# Side-chain mutations in a minibinder against a restriction endonuclease domain-containing protein

The surface covered by the binder consisted of a largely nonpolar helical face, edged by charged residues and adjoined by a short stretch near the target's N-terminus. It belonged to a restriction endonuclease domain-containing protein from unclassified Gemmatimonadota. Nothing was tested at the bench: all structures and all effects on binding were computed.

Target sequence: MSYVLKLRDVIVGRSDLAQRDADRRTAHGAFRPGLGWELVEPIFALLPVGDVDASDEQRSRYRRARDTLALVLYAPNGALVETSRIDITPDAASSTGLTLDVGIVDETFWRR

Starting minibinder, 65 residues: MEKIKKLKALLDIGIEFIGDPEIAKEAREKISEILEPMKKGGDEEVPDEEIKKLIRRVGKALANN

Backbone model:
Amino acid sequence: MSYVLKLRDVIVGRSDLAQRDADRRTAHGAFRPGLGWELVEPIFALLPVGDVDASDEQRSRYRRARDTLALVLYAPNGALVETSRIDITPDAASSTGLTLDVGIVDETFWRR
Amino acid sequence: MEKIKKLKALLDIGIEFIGDPEIAKEAREKISEILEPMKKGGDEEVPDEEIKKLIRRVGKALANN
């Protein structure tokens, strides 16, 4: 039941994506960091807390840096899951302190 | 060491994303300096902490581009 987030061939981390909203086409779950997290964590820290106070420039810079990574999400069976958005944010309610939040456009994911 | 290969691959990926060629050149030189003792088969292994520090510096440079 573990989805895997990768940067090229390096695992960034894993999540069960247990919280799903089919109407909004989003899913999220606790994020368990892998070895690749060390490299990408500074990018996700560009919007470190809540982001309600973030300027449009900060948000644009974050989205540009995030999208340059071209992170890829894989289902437990190894199949690629097509996503529109990948965010990793601090979350004190998460068991790992981090949450993976994804927009998912892959119809196979939702056809359950 | 399999872990070292994965760390080097991760560093190479991070450097590839850095847009400034002078910063990328300096980062590659620093990585070579850290990894040279391992290539020559020396007993003095570079500590994981030094490699992690380099990875974080590359990530910060990428985030600041």

The binder met this surface with helices 1 and 3. Each step made one mutation in the template, meaning the best design up to that point.

## 1. Valine in place of Ile13

Computationally, the binder carrying valine in place of Ile13 bound less well than the template. Ile13, in helix 1, had rested against target Leu7 and Arg8, whereas the variant could not be placed with confidence. Valine is one carbon shorter and may have fallen short of these residues.

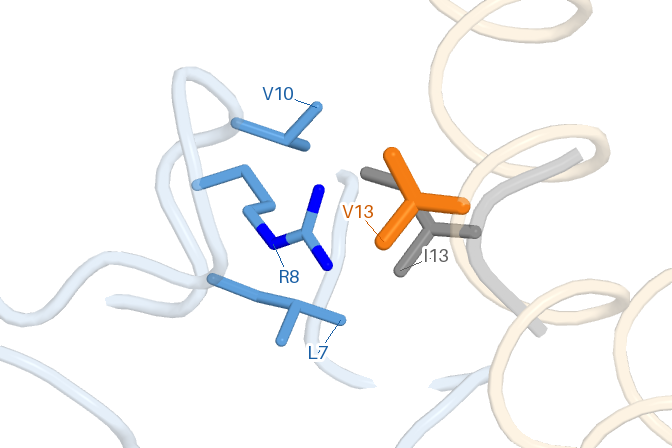
Valine (new, orange) in place of binder Ile13 (old, gray), with target Leu7, Arg8 and Val10 (blue). These views use one predicted model apiece and draw its polar contacts as dashes; some don't hold up in repeat predictions, and the text doesn't count them.

## 2. Methionine in place of Leu10

Methionine in place of Leu10 seemed to hurt predicted binding. This helix 1 leucine had nestled among target Val10, Leu35, Gly36 and Leu39, and the variant had no reliable bound structure. Methionine is also nonpolar, so its greater length and flexibility were the likelier problem.

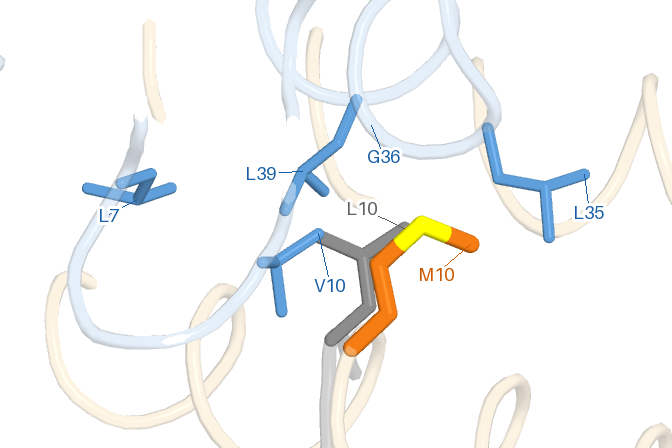
Methionine in place of binder Leu10, with target Leu7, Val10, Leu35, Gly36 and Leu39.

## 3. Threonine in place of Leu62

With threonine in place of Leu62, the binder was predicted to underperform the template. Leu62, in helix 3, had lain against target Ile43, and the variant's position was uncertain. A shorter, partly polar side chain probably covered this hydrophobic spot poorly.

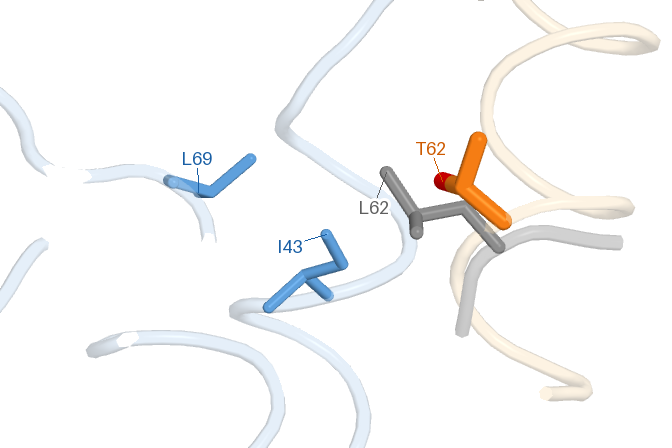
Threonine in place of binder Leu62, with target Ile43 and Leu69.

## 4. Glutamate in place of Leu10

The binder bearing glutamate in place of Leu10 fell behind the template in the predictions. No dependable arrangement replaced the leucine's contacts with target Val10, Leu35, Gly36 and Leu39. Glutamate is long, like methionine, and would also have brought an unpaired charge into nonpolar surroundings.

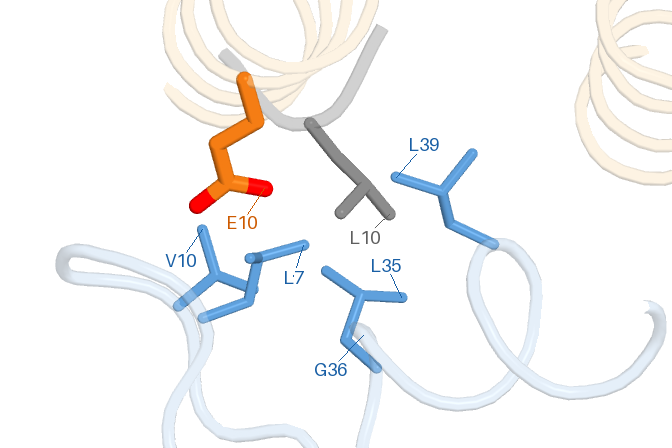
Glutamate in place of binder Leu10, overlaid on the template's pose, with target Leu7, Val10, Leu35, Gly36 and Leu39.

## 5. Threonine in place of Leu10

In the model, the binder carrying threonine in place of Leu10 compared favorably with the template. Of the leucine's partners, Thr10 kept only target Leu39. Binder Ile13 gained target Val10, and binder Ile55 took up the contact with target Leu35 that binder Leu7 lost. A compact residue may have let its neighbors settle against the target, which would fit the results with the longer methionine and glutamate. This variant became the template.

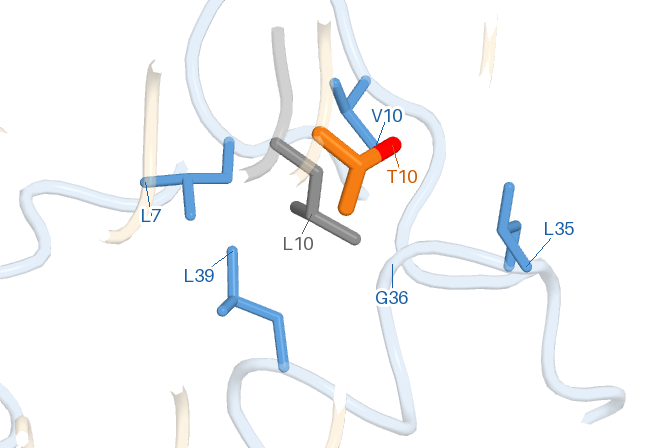
Threonine in place of binder Leu10, with target Leu7, Val10, Leu35, Gly36 and Leu39.

## 6. Glutamate in place of Phe17

Glutamate in place of Phe17 appeared to weaken modelled binding. The helix 1 phenylalanine had leaned on target Leu7, Thr68 and Leu69, and the variant's binding mode was unresolved. A carboxylate presumably suited this mostly nonpolar patch poorly.

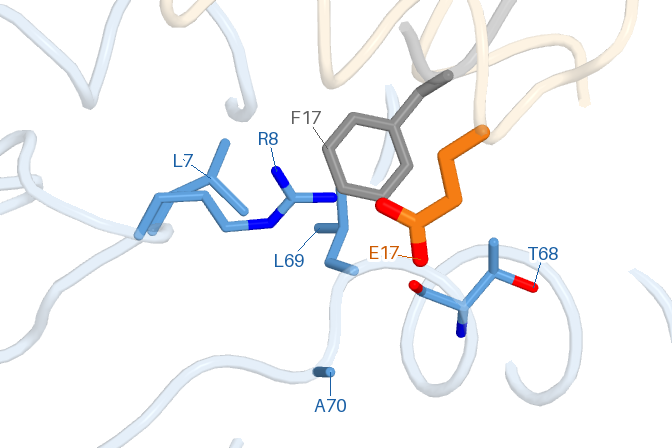
Glutamate in place of binder Phe17, overlaid on the template's pose, with target Leu7, Arg8, Thr68, Leu69 and Ala70.

## 7. Glutamate in place of Lys52

With glutamate in place of Lys52, the binder was expected to bind far more weakly than the template. Lys52, in helix 3, had lain alongside target Glu38, though without a salt bridge, and the variant yielded no trustworthy complex. Reversing the charge likely set two acidic groups against each other.

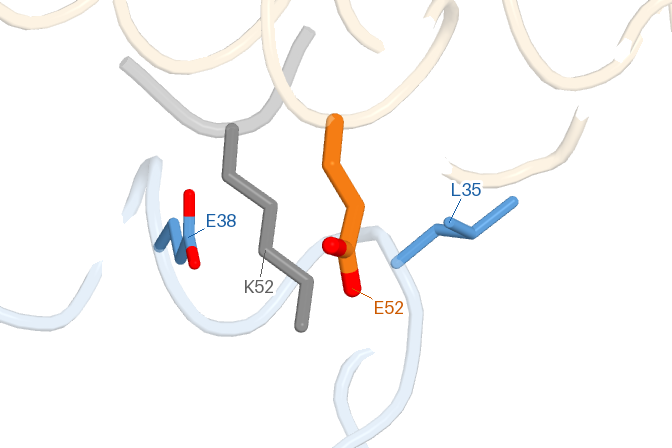
Glutamate in place of binder Lys52, with target Leu35 and Glu38.

## 8. Alanine in place of Asn64

The binder bearing alanine in place of Asn64 performed much like the template in the calculations. Both side chains, near the end of helix 3, only grazed target Arg61, suggesting that the amide contributed little. The template kept Asn64.

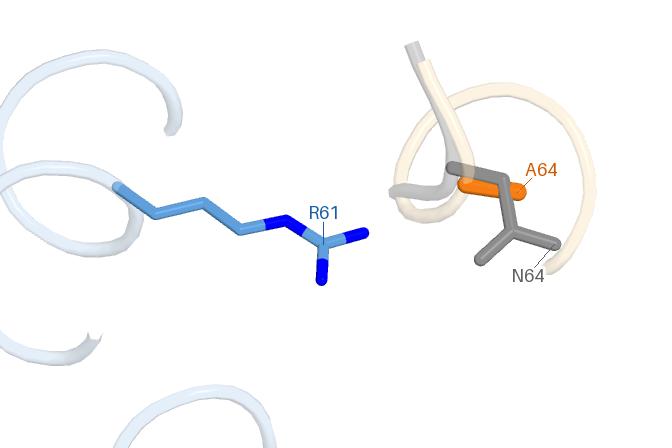
Alanine in place of binder Asn64, with target Arg61.

## 9. Alanine in place of Val58

Computationally, the binder carrying alanine in place of Val58 bound far worse than the template. Val58, in helix 3, had pressed against target Leu39, and the variant could not be positioned reliably. Removing two methyl groups probably left a gap over this central leucine.

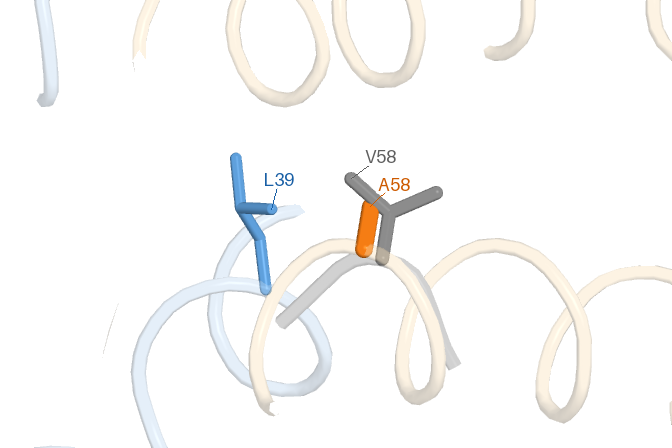
Alanine in place of binder Val58, with target Leu39.

## 10. Glutamine in place of Glu16

Glutamine in place of Glu16 seemed to matter little for predicted binding. The salt bridge from this helix 1 position to target Arg8 became a hydrogen bond, so a neutral polar partner apparently sufficed. The template kept Glu16.

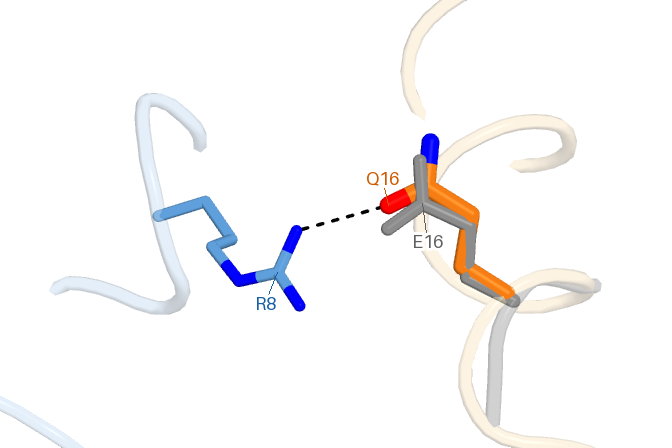
Glutamine in place of binder Glu16, with target Arg8.

## 11. Arginine in place of Leu62

With arginine in place of Leu62, the modelled binder appeared to fall far below the template. The leucine had covered target Ile43, while the variant had no well-defined placement. Together with the threonine result, this suggested a need for a medium-sized hydrophobic residue, with a long, charged one especially ill suited.

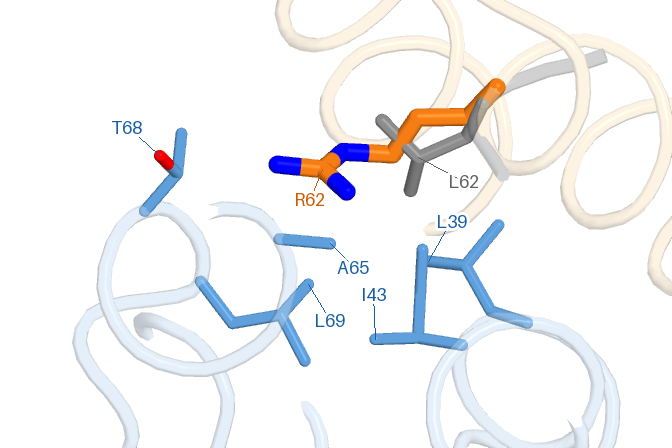
Arginine in place of binder Leu62, with target Leu39, Ile43, Ala65, Thr68 and Leu69.

## 12. Lysine in place of Arg56

The binder bearing lysine in place of Arg56 underperformed the template in the predictions. From helix 3, Arg56 had formed salt bridges with target Glu38 and Glu41; the variant's contacts could not be established. Lysine keeps the charge but lacks the broad guanidinium group, which may have been needed to span both carboxylates.

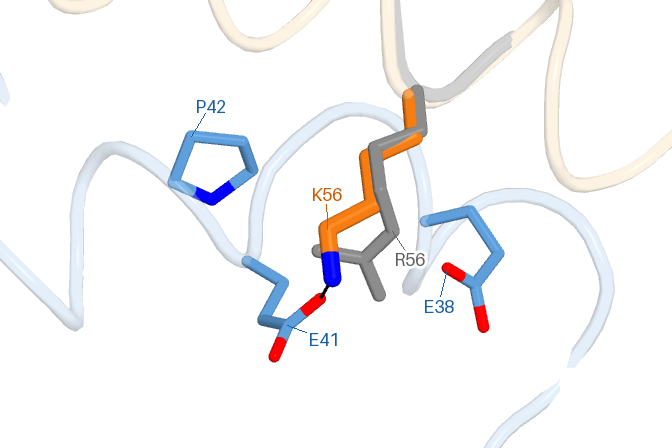
Lysine in place of binder Arg56, with target Glu38, Glu41 and Pro42.

## 13. Alanine in place of Ile55

By calculation, the binder carrying alanine in place of Ile55 compared very unfavorably with the template. Ile55, in helix 3, had spanned target Leu35, Glu38 and Leu39, and no convincing complex emerged without it. A lone methyl group probably could not bury the same surface.

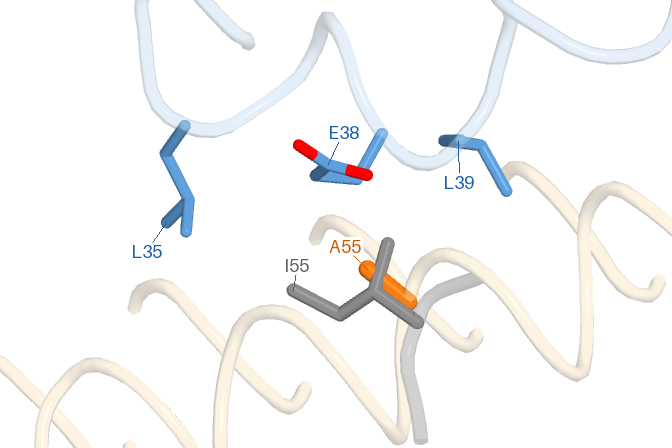
Alanine in place of binder Ile55, with target Leu35, Glu38 and Leu39.

## 14. Leucine in place of Phe17

Leucine in place of Phe17 seemed to help predicted binding greatly. Where the ring had packed against target Leu7, Thr68 and Leu69, leucine only brushed those residues and Arg8. Binder Lys3, Lys6 and Leu7 gained contact with target Leu35, while binder Ile55 lost it. A smaller side chain that, unlike glutamate, stayed nonpolar may have let helix 1 seat better, although the contacts did not explain the size of the gain. This variant became the template.

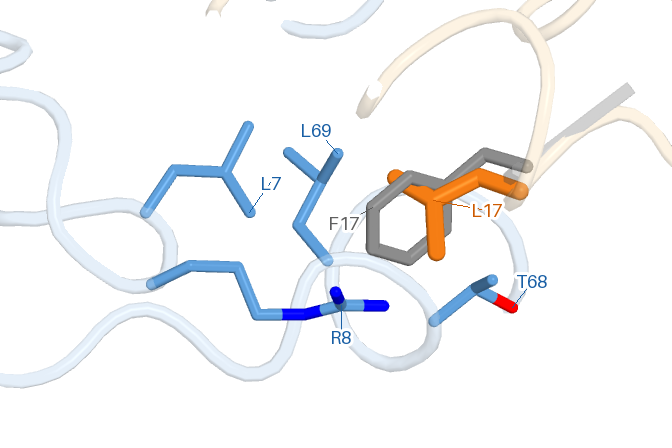
Leucine in place of binder Phe17, with target Leu7, Arg8, Thr68 and Leu69.

## 15. Glutamate in place of Pro37

With glutamate in place of Pro37, the binder was predicted to trail the template. Neither residue, in helix 2, made lasting contact with the target. Binder Leu17 gained target Leu7, and target Leu35 exchanged binder Lys3, Lys6 and Leu7 for Ile55. These shifts gave no clear explanation, though losing the proline may have altered the binder's own shape.

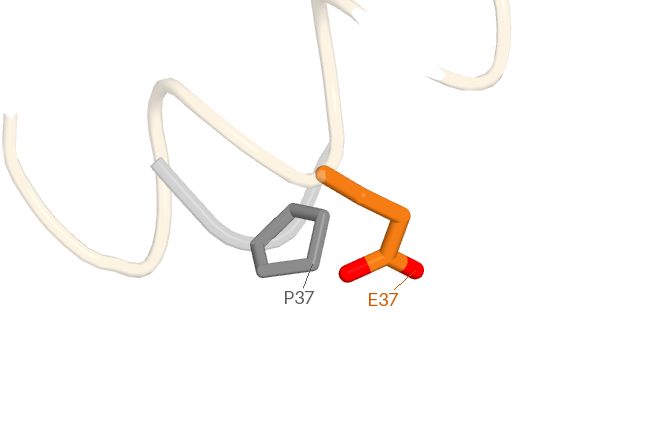
Glutamate in place of binder Pro37, with the template overlaid on the variant's pose and no target residue near enough to draw.

## 16. Isoleucine in place of Ala61

The binder bearing isoleucine in place of Ala61 outperformed the template in the model. Neither residue at this helix 3 position touched the target consistently. Binder Leu17 gained target Leu7 and binder Ile55 regained target Leu35, which binder Lys3 and Leu7 released. Similar shifts had accompanied the opposite outcome in step 15, so they could not alone explain the gain; better packing within the binder was one possibility. This variant became the template.

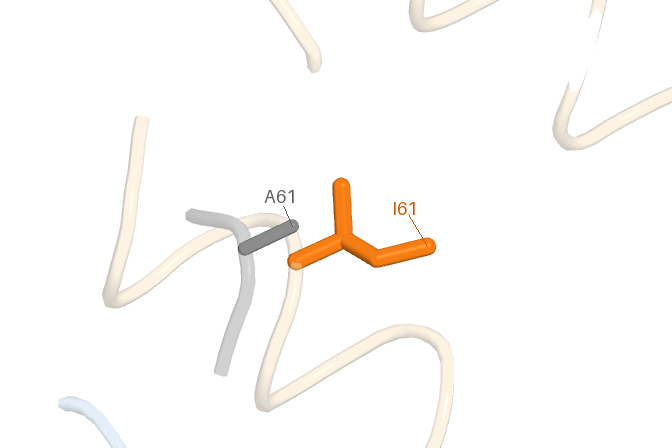
Isoleucine in place of binder Ala61, with no target residue near enough to draw.

## 17. Lysine in place of Val58

Computationally, the binder carrying lysine in place of Val58 bound much less well than the template. Valine had sat against target Leu39, and the variant's placement was unreliable. Since alanine had also fared badly, this site seemed to require branched, nonpolar bulk.

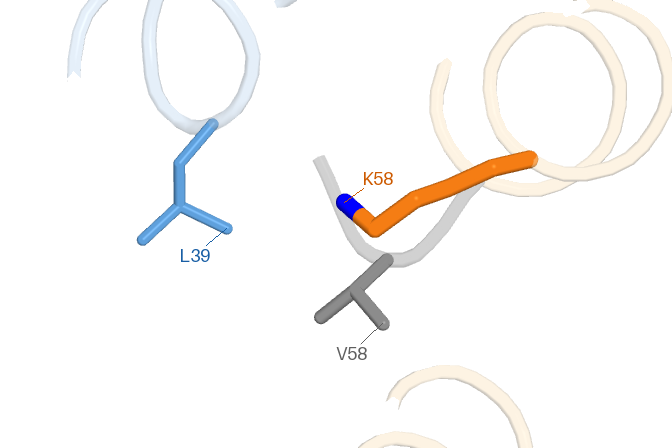
Lysine in place of binder Val58, overlaid on the template's pose, with target Leu39.

## 18. Leucine in place of Ala63

Leucine in place of Ala63 appeared to hurt predicted binding severely. Both residues, in helix 3, packed against target Pro42, Ile43 and Leu46, but the backbone hydrogen bond to target Arg61 disappeared with leucine. The larger side chain may have propped the helix end away from the target.

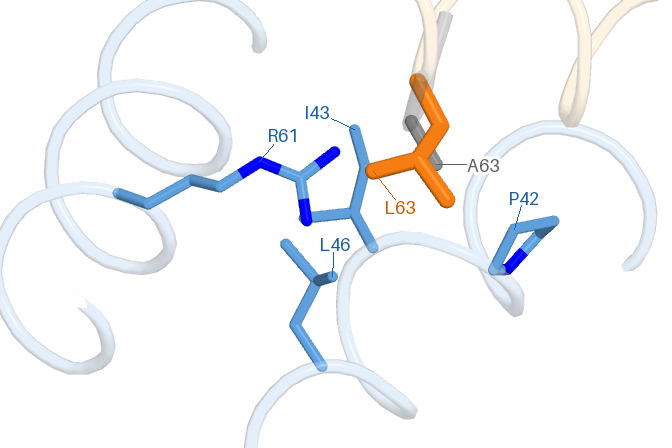
Leucine in place of binder Ala63, with target Pro42, Ile43, Leu46 and Arg61.

## 19. Alanine in place of Asn64

With alanine in place of Asn64, now in the updated template, the binder was again predicted to roughly match it. As in step 8, both residues merely skimmed target Arg61, and the mutation was not carried forward.

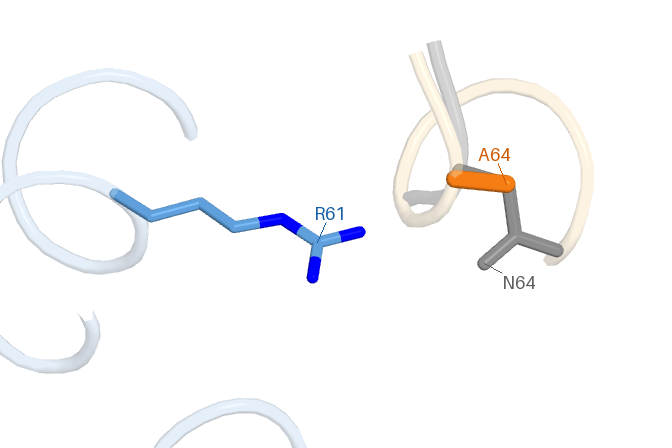
Alanine in place of binder Asn64, with target Arg61.

## The best design

The best design came from step 16 and carried threonine in place of Leu10, leucine in place of Phe17 and isoleucine in place of Ala61. It was predicted to bind far better than the starting design, and its interface was modelled with confidence.

Final sequence: MEKIKKLKATLDIGIELIGDPEIAKEAREKISEILEPMKKGGDEEVPDEEIKKLIRRVGKILANN

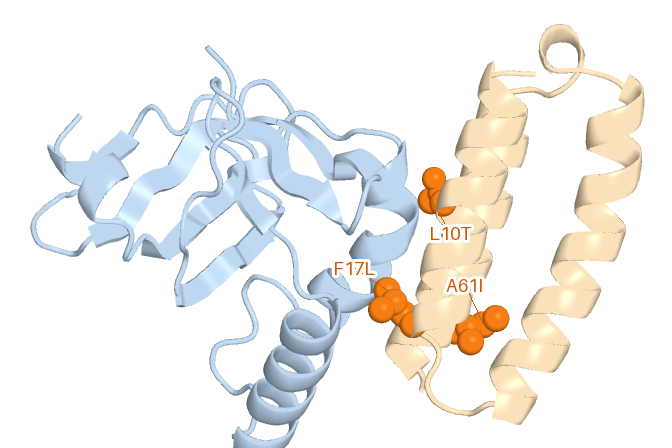
The whole final complex, with the target pale blue, the binder pale orange and the side chains that differ from the start as orange spheres.

## What the predictions favored for this target

The predictions favored nonpolar coverage centered on target Leu39, which met binder Thr10, Ile55, Val58 and Leu62 in the final complex. Positions 55, 58 and 62 were best served by branched hydrophobic residues; every smaller or charged replacement tried there lowered predicted binding. Position 63 favored alanine over leucine, fitting against target Pro42, Ile43 and Leu46 while its backbone bonded to target Arg61.

Along helix 1, the model preferred compact threonine at 10, isoleucine at 13 and leucine at 17, the latter two meeting target Leu7. Among polar contacts, it favored arginine at 56 for target Glu38 and Glu41, and lysine at 52 beside Glu38. Position 16 accepted glutamate or glutamine opposite target Arg8, and position 64 accepted asparagine or alanine. Away from the interface, proline at 37 and isoleucine at 61 were preferred for unclear reasons.

The predictions argued against charge on the nonpolar patches, an acidic residue beside target Glu38, trimming the hydrophobic side chains of helix 3, and long or bulky residues at binder positions 10 and 63.